# Fitting a nanobody to a GIY-YIG nuclease family protein

How does a binder hold a surface where charged and oily groups sit side by side? Covering a nonpolar patch releases water, but covering a charge is costly unless a partner is supplied. Our target, a GIY-YIG nuclease family protein from Rhodobacterales, posed that problem with a glutamate-rich strand, an adjoining loop and a partly hydrophobic helix.

The target sequence was: MAIDRRAARAAWKQRDEIWTIYAARTGGQVWVGVTRDVEAIRNRLSFTLRMQDCRTKGMQAAWDGNLEIEALEELDPTLSPMARRDTAQERRDHWCETLGATAIEA

The starting nanobody was: QVQLVESGGGLVQAGGSLRLSCAASGRNLDNYTIGWFRQAPGKEREIVGAIYWKYGVPYYADSVRGRVTISRDYAQNTVYLQMNSLKPEDTAVYYCAAVELGYFRWNLGEDDFDYWGQGTQVTVSS

Predicted starting complex, target first:
Amino acid sequence: MAIDRRAARAAWKQRDEIWTIYAARTGGQVWVGVTRDVEAIRNRLSFTLRMQDCRTKGMQAAWDGNLEIEALEELDPTLSPMARRDTAQERRDHWCETLGATAIEA
Amino acid sequence: QVQLVESGGGLVQAGGSLRLSCAASGRNLDNYTIGWFRQAPGKEREIVGAIYWKYGVPYYADSVRGRVTISRDYAQNTVYLQMNSLKPEDTAVYYCAAVELGYFRWNLGEDDFDYWGQGTQVTVSS
């Protein structure tokens, strides 16, 4: 039988740089940021937290030894560069309100 | 495994309002996105909007932005489409659909959704 068509089509549709709104969770607190690569952000935050050098506001102090990263929303890559930056900020702030989270600055 | 039943369709005068419901059954919906689609006579089926079930965050197509609200009742496993300021061009069969997708994708279309309701007719008279 055919493989999940949805997964195959998702791979086919990955053509342009996709910005993703994500949540990072540690110590019972939540941050929301924007990334072009969720796995890269997971690795960078994990590494800097272990080195006691995480620059994300408040995250090092809250770190409890665990870090969870959750993708929340993919942004429309067909927007102009300026519209996409404005949309990313708007959507990040919306998710911060929804989750009671701190915004991660670019 | 997910059954969806739309209700609330009917005839409404232009300028009026209508609330559609989509009752879901069969599964925990936390990793699901629930979408509303419509198909007007002679047109392709198009997304109206969607809701990320777990967090209740809605998304809207530009063609209906400002006139519709998508919400859900978490306890009743039900999604709503509230439509206001209805126009004859809103006349269509409205469908509820579901996909197991734990985040919102900007380009969701009908081919992404696995489960569909039977549809409910909305007719807007002038």

Numbering runs sequentially along each chain, not by an antibody scheme. However plausible they seem, the structures and binding effects here were computed, never measured.

In the starting model, the binder's CDR2 loop met the target around Glu70 and Trp95, while CDR3 ran along target residues Ala71 to Pro77. Each mutation was made in the binder and judged against the baseline, the best design up to that point.

## Tyr55Arg

We began in CDR2, where Tyr55 hydrogen-bonded to the target's Arg25 and Glu70 and rested against Leu72, Trp95 and Leu99. With arginine there, the prediction was that the nanobody would bind far worse. No reliable complex emerged. Probably a flexible cation could not replace the ring, especially beside the target's positive Arg25.

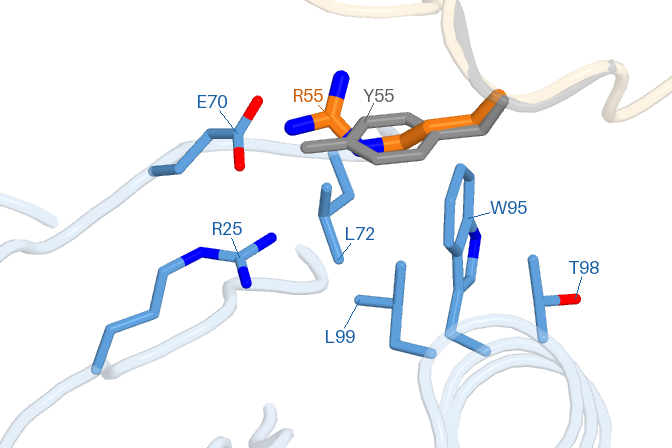
Tyr55Arg is laid onto the baseline pose, with the old side chain gray, the new one orange and target residues, including Arg25, Glu70 and Trp95, blue. Only one of the repeated predictions is pictured each time, with dashes for its possible hydrogen bonds; some don't hold up in repeat predictions, and the text doesn't count them.

## Tyr55Phe

Phenylalanine kept that ring and removed only the hydroxyl that bonded to target Arg25 and Glu70. Tyr55Phe was expected to weaken binding greatly. The mutant could not be placed with confidence, suggesting that the hydroxyl's hydrogen bonds helped anchor CDR2.

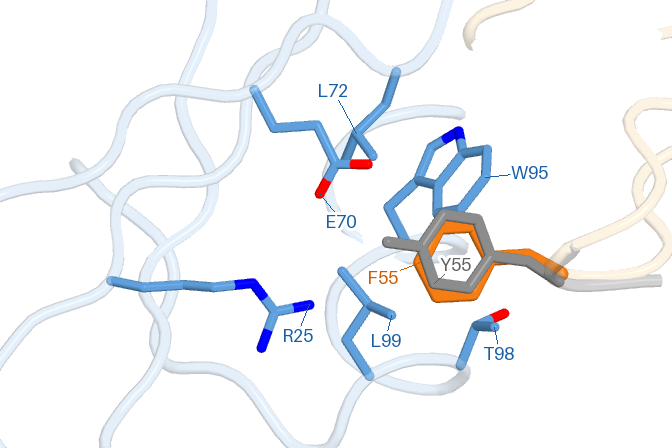
Tyr55Phe is shown among target Arg25, Glu70, Leu72 and Trp95.

## Pro58Gln

Pro58, also in CDR2, had no lasting contact with the target. According to the prediction, Pro58Gln bound worse than the baseline. The glutamine only grazed target Arg91, and the binder's Tyr59 lost its hydrogen bond and packing with target Glu73. Proline's rigidity may have held its neighbour in position.

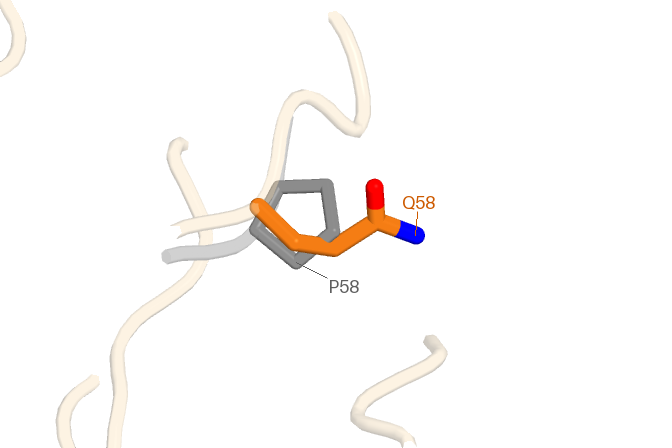
Pro58Gln is shown with no target residue near enough to draw.

## Trp106Asn

Over in CDR3, Trp106 lay across target Glu74, Leu75, Asp76 and Pro77. With Trp106Asn on the binder, predicted affinity fell far below the baseline. The model gave no trustworthy arrangement, perhaps because asparagine was too short to replace the lost contacts with any of its own.

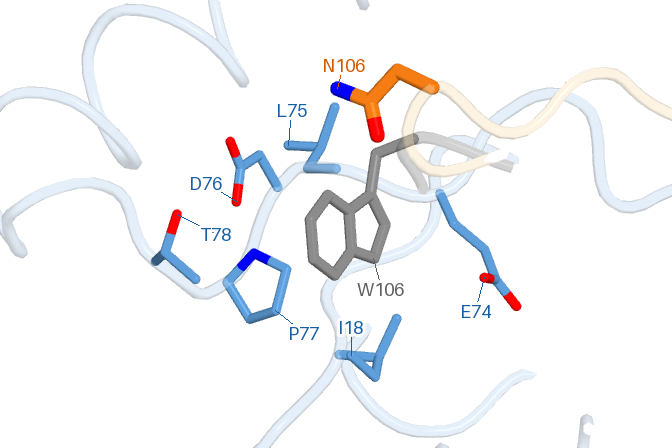
Trp106Asn is laid onto the baseline pose beside target Glu74 through Pro77.

## Asp111Glu

Asp111 in CDR3 only brushed target Arg5, and glutamate lengthened it by one carbon. Asp111Glu, modelled against the target, gave essentially no change in affinity. The glutamate found no steady partner, as might be expected of a charge facing solvent. The starting design remained the baseline.

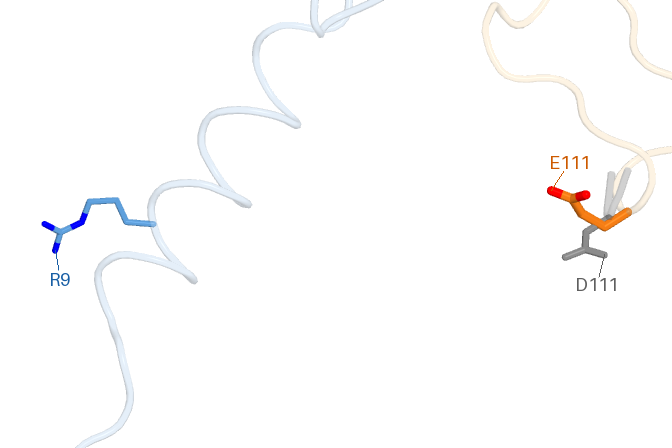
Asp111Glu is shown with target Arg9.

## Trp106Arg

This mutant exchanged the broad ring lying over target Glu74 through Pro77 for a long, positive side chain. If Trp106Arg was made, the model said, the nanobody would bind better.

The pose shifted. Arg106 formed a salt bridge with target Glu73 and lay against Arg91, despite their like charges. The binder's Val57 gained contact with target His94, and its Asn107 with target Asp76. Its Tyr59 let go of Glu73, while its Arg105 no longer sat near the target's positive Arg9. Arginine probably had both the reach and the charge to use the acidic strand. This became the baseline.

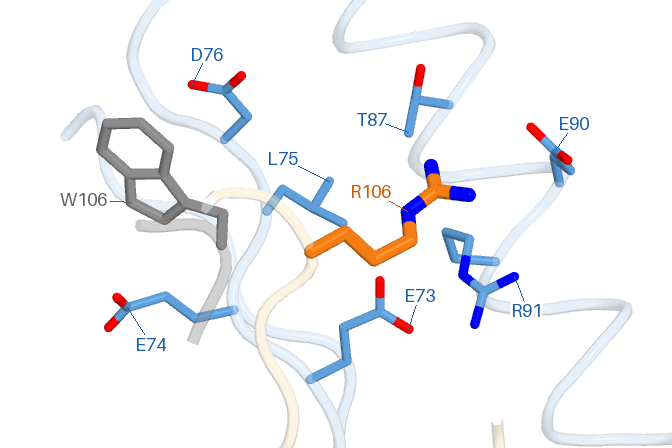
Trp106Arg is shown with target Glu73, Glu74, Asp76 and Arg91.

## Tyr103Phe

Tyr103 in CDR3 leaned on target Ala71, Leu72 and Glu74. Tyr103Phe was expected to leave binding about as it was. Phenylalanine touched the same residues, so this hydroxyl apparently contributed little. The mutation was not kept.

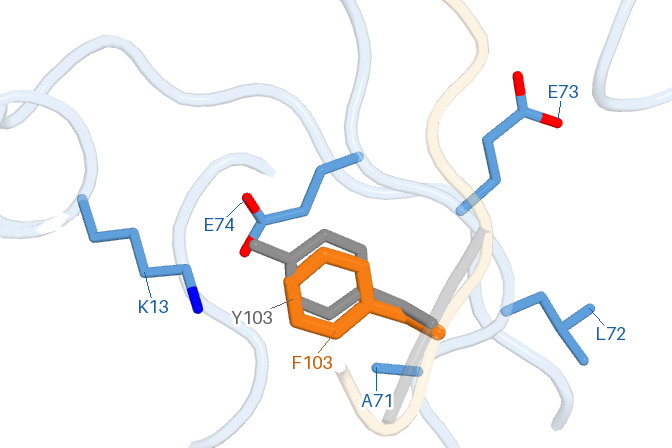
Tyr103Phe is shown by target Ala71, Leu72 and Glu74, with the old binder laid onto the new pose.

## Asn107Tyr

Asn107 in CDR3 touched Asp76 in the target's loop. The prediction had Asn107Tyr binding better than the baseline. Tyrosine spread over target Leu75, Asp76 and Pro77 and hydrogen-bonded to Glu74. Aromatic rings sit well against proline, and this one plausibly recovered surface that the binder's Trp106 had once covered. It was carried forward with Arg106.

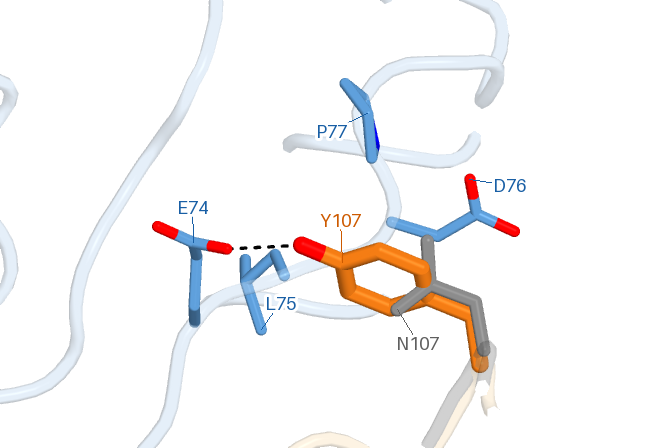
Asn107Tyr is shown against target Glu74, Leu75, Asp76 and Pro77.

## Tyr55Asn

Back in CDR2, Tyr55 still joined the target's charged Arg25 and Glu70 to its hydrophobic Leu72, Trp95 and Leu99. With asparagine in its place, computed affinity dropped sharply. No dependable binding mode was found. An amide can hydrogen-bond, but it presumably lacked tyrosine's reach and nonpolar face.

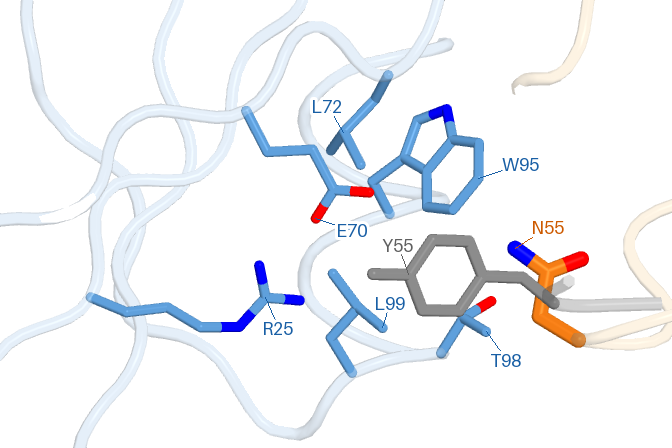
Tyr55Asn is shown among target Arg25, Glu70, Trp95 and Leu99.

## Arg105Phe

By now, Arg105 in CDR3 lay against target Glu74 and formed a salt bridge with it. Arg105Phe, modelled against the target, showed a loss in affinity.

The ring touched target Arg9 and Glu74 through Pro77, and the binder gained contacts elsewhere with target Trp95 and Arg6. But its Tyr107 lost hold of target Glu74, Leu75 and Pro77. The two rings may have competed for one surface. Arginine stayed.

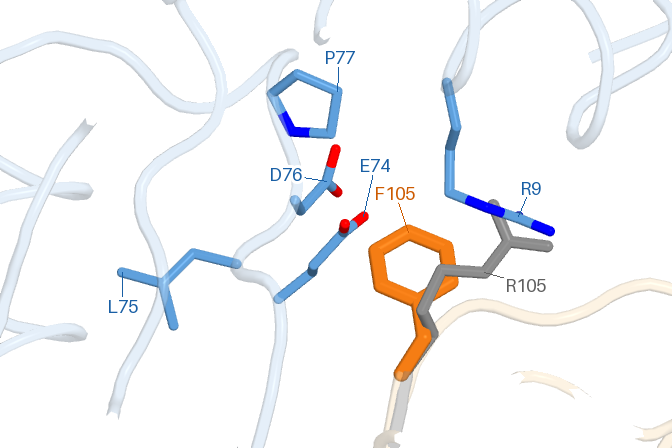
Arg105Phe is shown by target Arg9 and Glu74 through Pro77, with the old binder laid onto the new pose.

## Tyr55Lys

Lysine put a long chain ending in an amine where Tyr55 met target Glu70, Arg25 and the hydrophobic patch. With that mutation, the nanobody was predicted to bind far worse. Its placement was uncertain. Any attraction to Glu70 apparently could not repay the loss of ring and hydroxyl.

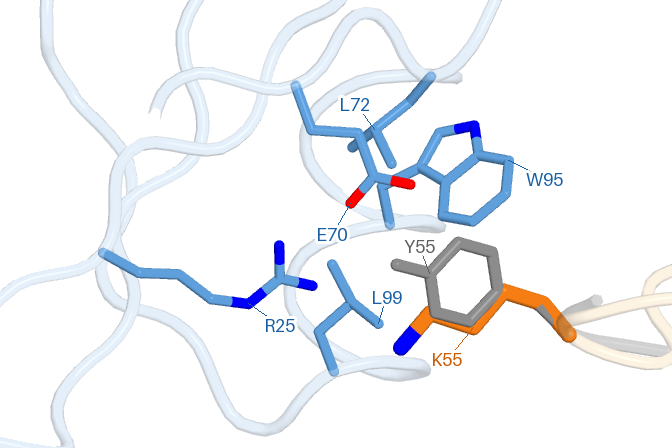
Tyr55Lys is laid onto the baseline pose near target Arg25, Glu70 and Trp95.

## Tyr55Asp

Aspartate brought the opposite charge to the same spot beside target Arg25 and Glu70. Tyr55Asp was expected to weaken binding severely. The model settled on no credible complex. A short carboxylate would probably leave the hydrophobic patch uncovered and might repel Glu70.

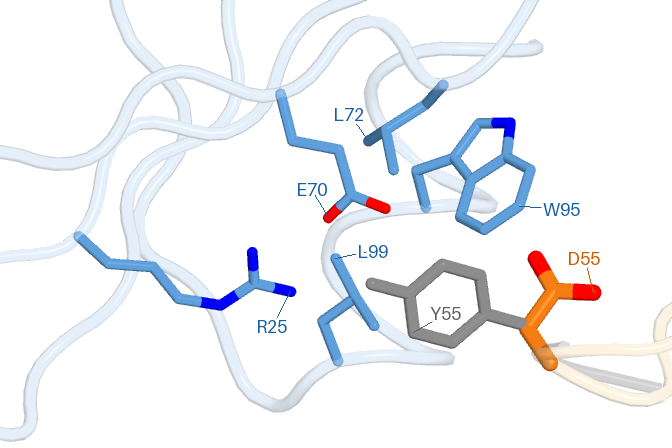
Tyr55Asp is laid onto the baseline pose near target Arg25, Glu70 and Leu72.

## Arg105Lys

This mutation kept the positive charge that Arg105 paired with target Glu74. According to the prediction, the mutant bound about as well as the baseline. Lysine only skimmed target Glu73 and Glu74, and the binder's Tyr103 lost contact with target Leu72. The salt bridge therefore seemed dispensable, though the baseline was unchanged.

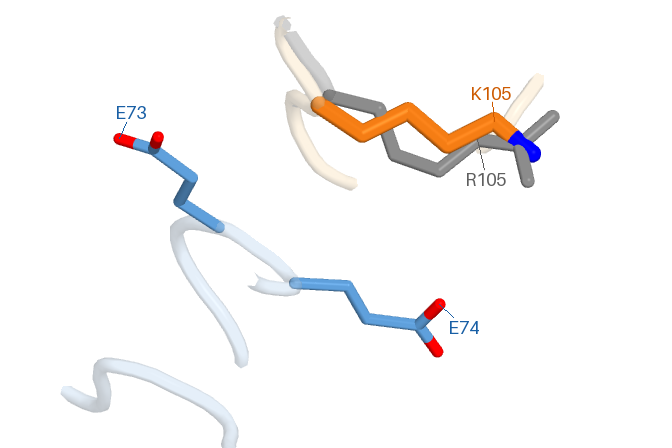
Arg105Lys is shown with target Glu73 and Glu74.

## Val57Thr

Val57 in CDR2 nestled against His94 and Trp95 on the target's helix. Threonine has nearly the same shape, with a hydroxyl replacing a methyl. With Val57Thr on the binder, predicted affinity decreased steeply. There was no convincing pose to inspect, but burying a hydroxyl without a partner could explain the cost.

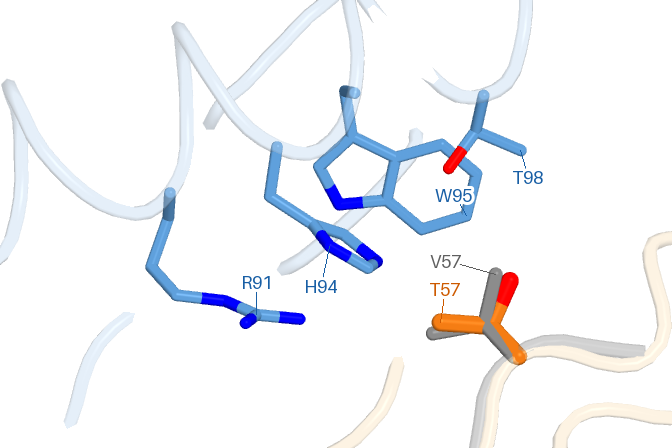
Val57Thr is laid onto the baseline pose by target Arg91, His94, Trp95 and Thr98.

## Phe104Tyr

Phe104 in CDR3 hydrogen-bonded backbone to backbone with target Leu72 and Glu74, and rested on Glu73. Phe104Tyr, modelled against the target, lost affinity. Tyrosine kept all of these interactions and also touched target Trp95, so the contacts did not explain the loss. Phenylalanine stayed.

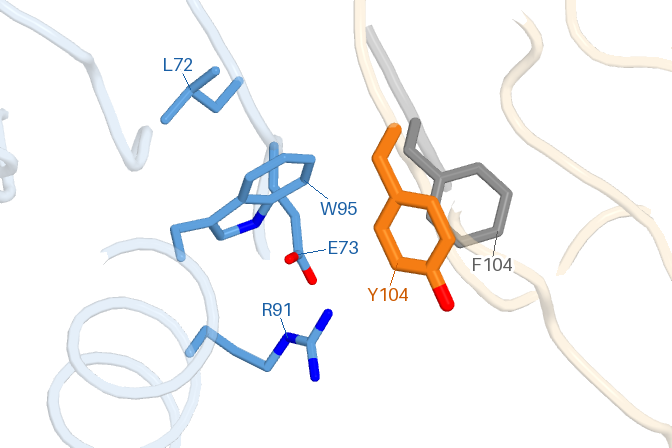
Phe104Tyr is shown by target Leu72, Glu73, Arg91 and Trp95, with the old binder laid onto the new pose.

## Tyr103Val

Here a small, branched side chain replaced the ring over target Ala71, Leu72 and Glu74. If Tyr103Val was made, the prediction ran, the nanobody would bind better.

Valine kept those contacts and added target Glu73, although the binder's Tyr107 lost its hydrogen bond to Glu74. Valine favours an extended backbone, so it may have steadied the strand pairing at neighbouring Phe104. It joined the baseline.

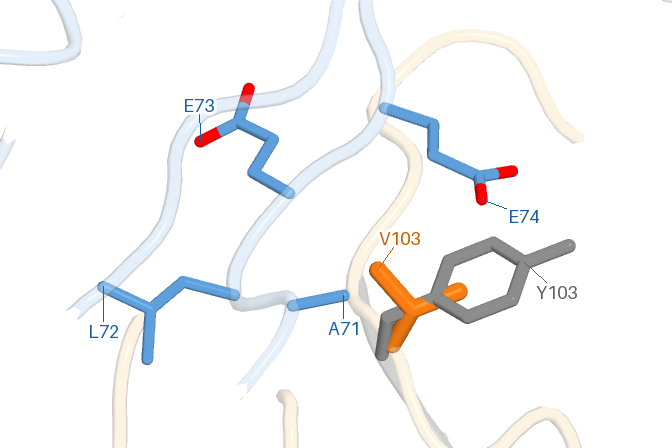
Tyr103Val is shown along target Ala71 through Glu74, with the old binder laid onto the new pose.

## Gly109Glu

Gly109 in CDR3 made no persistent contact with the target. Gly109Glu was expected to leave binding roughly unchanged. Yet the glutamate formed salt bridges with target Arg5 and Arg9, and the binder's Asp111 reached target Arg6. Such pairs may barely repay the cost of shedding water. The mutation was not adopted.

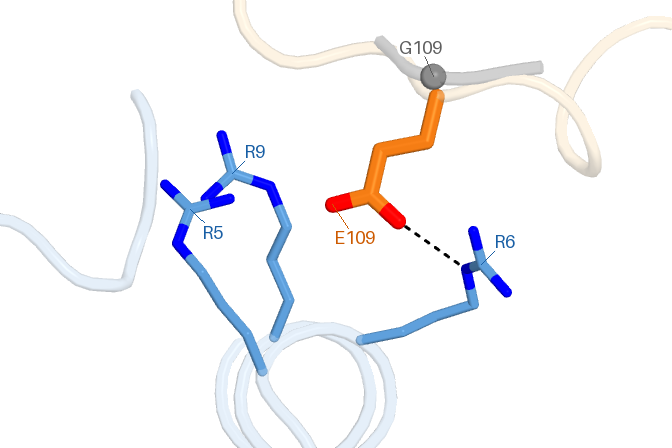
Gly109Glu is shown with target Arg5, Arg6 and Arg9.

## Trp106Arg, Asn107Tyr and Tyr103Val together

The best design carried these three CDR3 mutations and was predicted to bind far better than the start, with a confidently modelled interface.

Its sequence was: QVQLVESGGGLVQAGGSLRLSCAASGRNLDNYTIGWFRQAPGKEREIVGAIYWKYGVPYYADSVRGRVTISRDYAQNTVYLQMNSLKPEDTAVYYCAAVELGVFRRYLGEDDFDYWGQGTQVTVSS

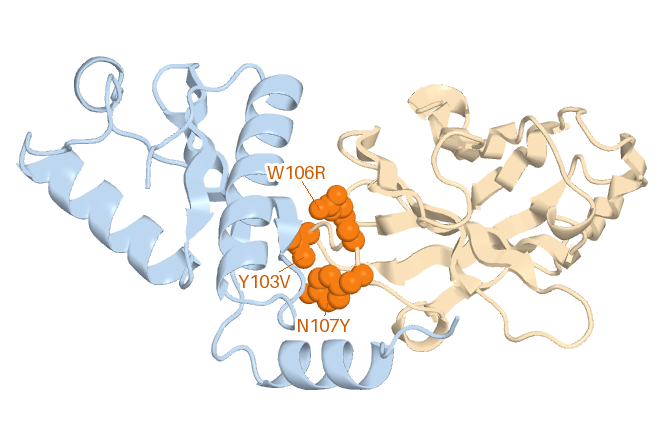
The whole final complex is shown with the target pale blue, the binder pale orange and the side chains of Val103, Arg106 and Tyr107 as orange spheres.

So what did this target want? In CDR2, the predictions favoured tyrosine at 55, with its ring against target Leu72, Trp95 and Leu99 and its hydroxyl meeting Arg25 and Glu70. They also favoured nonpolar valine at 57 against the helix, and proline at 58. The binder's Tyr52 and Lys54 contacted target Trp95 and Glu70 respectively, but were never varied.

In CDR3, they favoured compact valine at 103 and phenylalanine at 104 along the target's strand, a long cation at 106 reaching target Glu73, and tyrosine at 107 over the target's loop. Position 105 accepted arginine or lysine, while glutamate at 109 or 111 brought no clear benefit.

The predictions argued against replacing Tyr55, adding a hydroxyl at 57 or 104, putting a short amide at 106, or crowding Tyr107 with a ring at 105.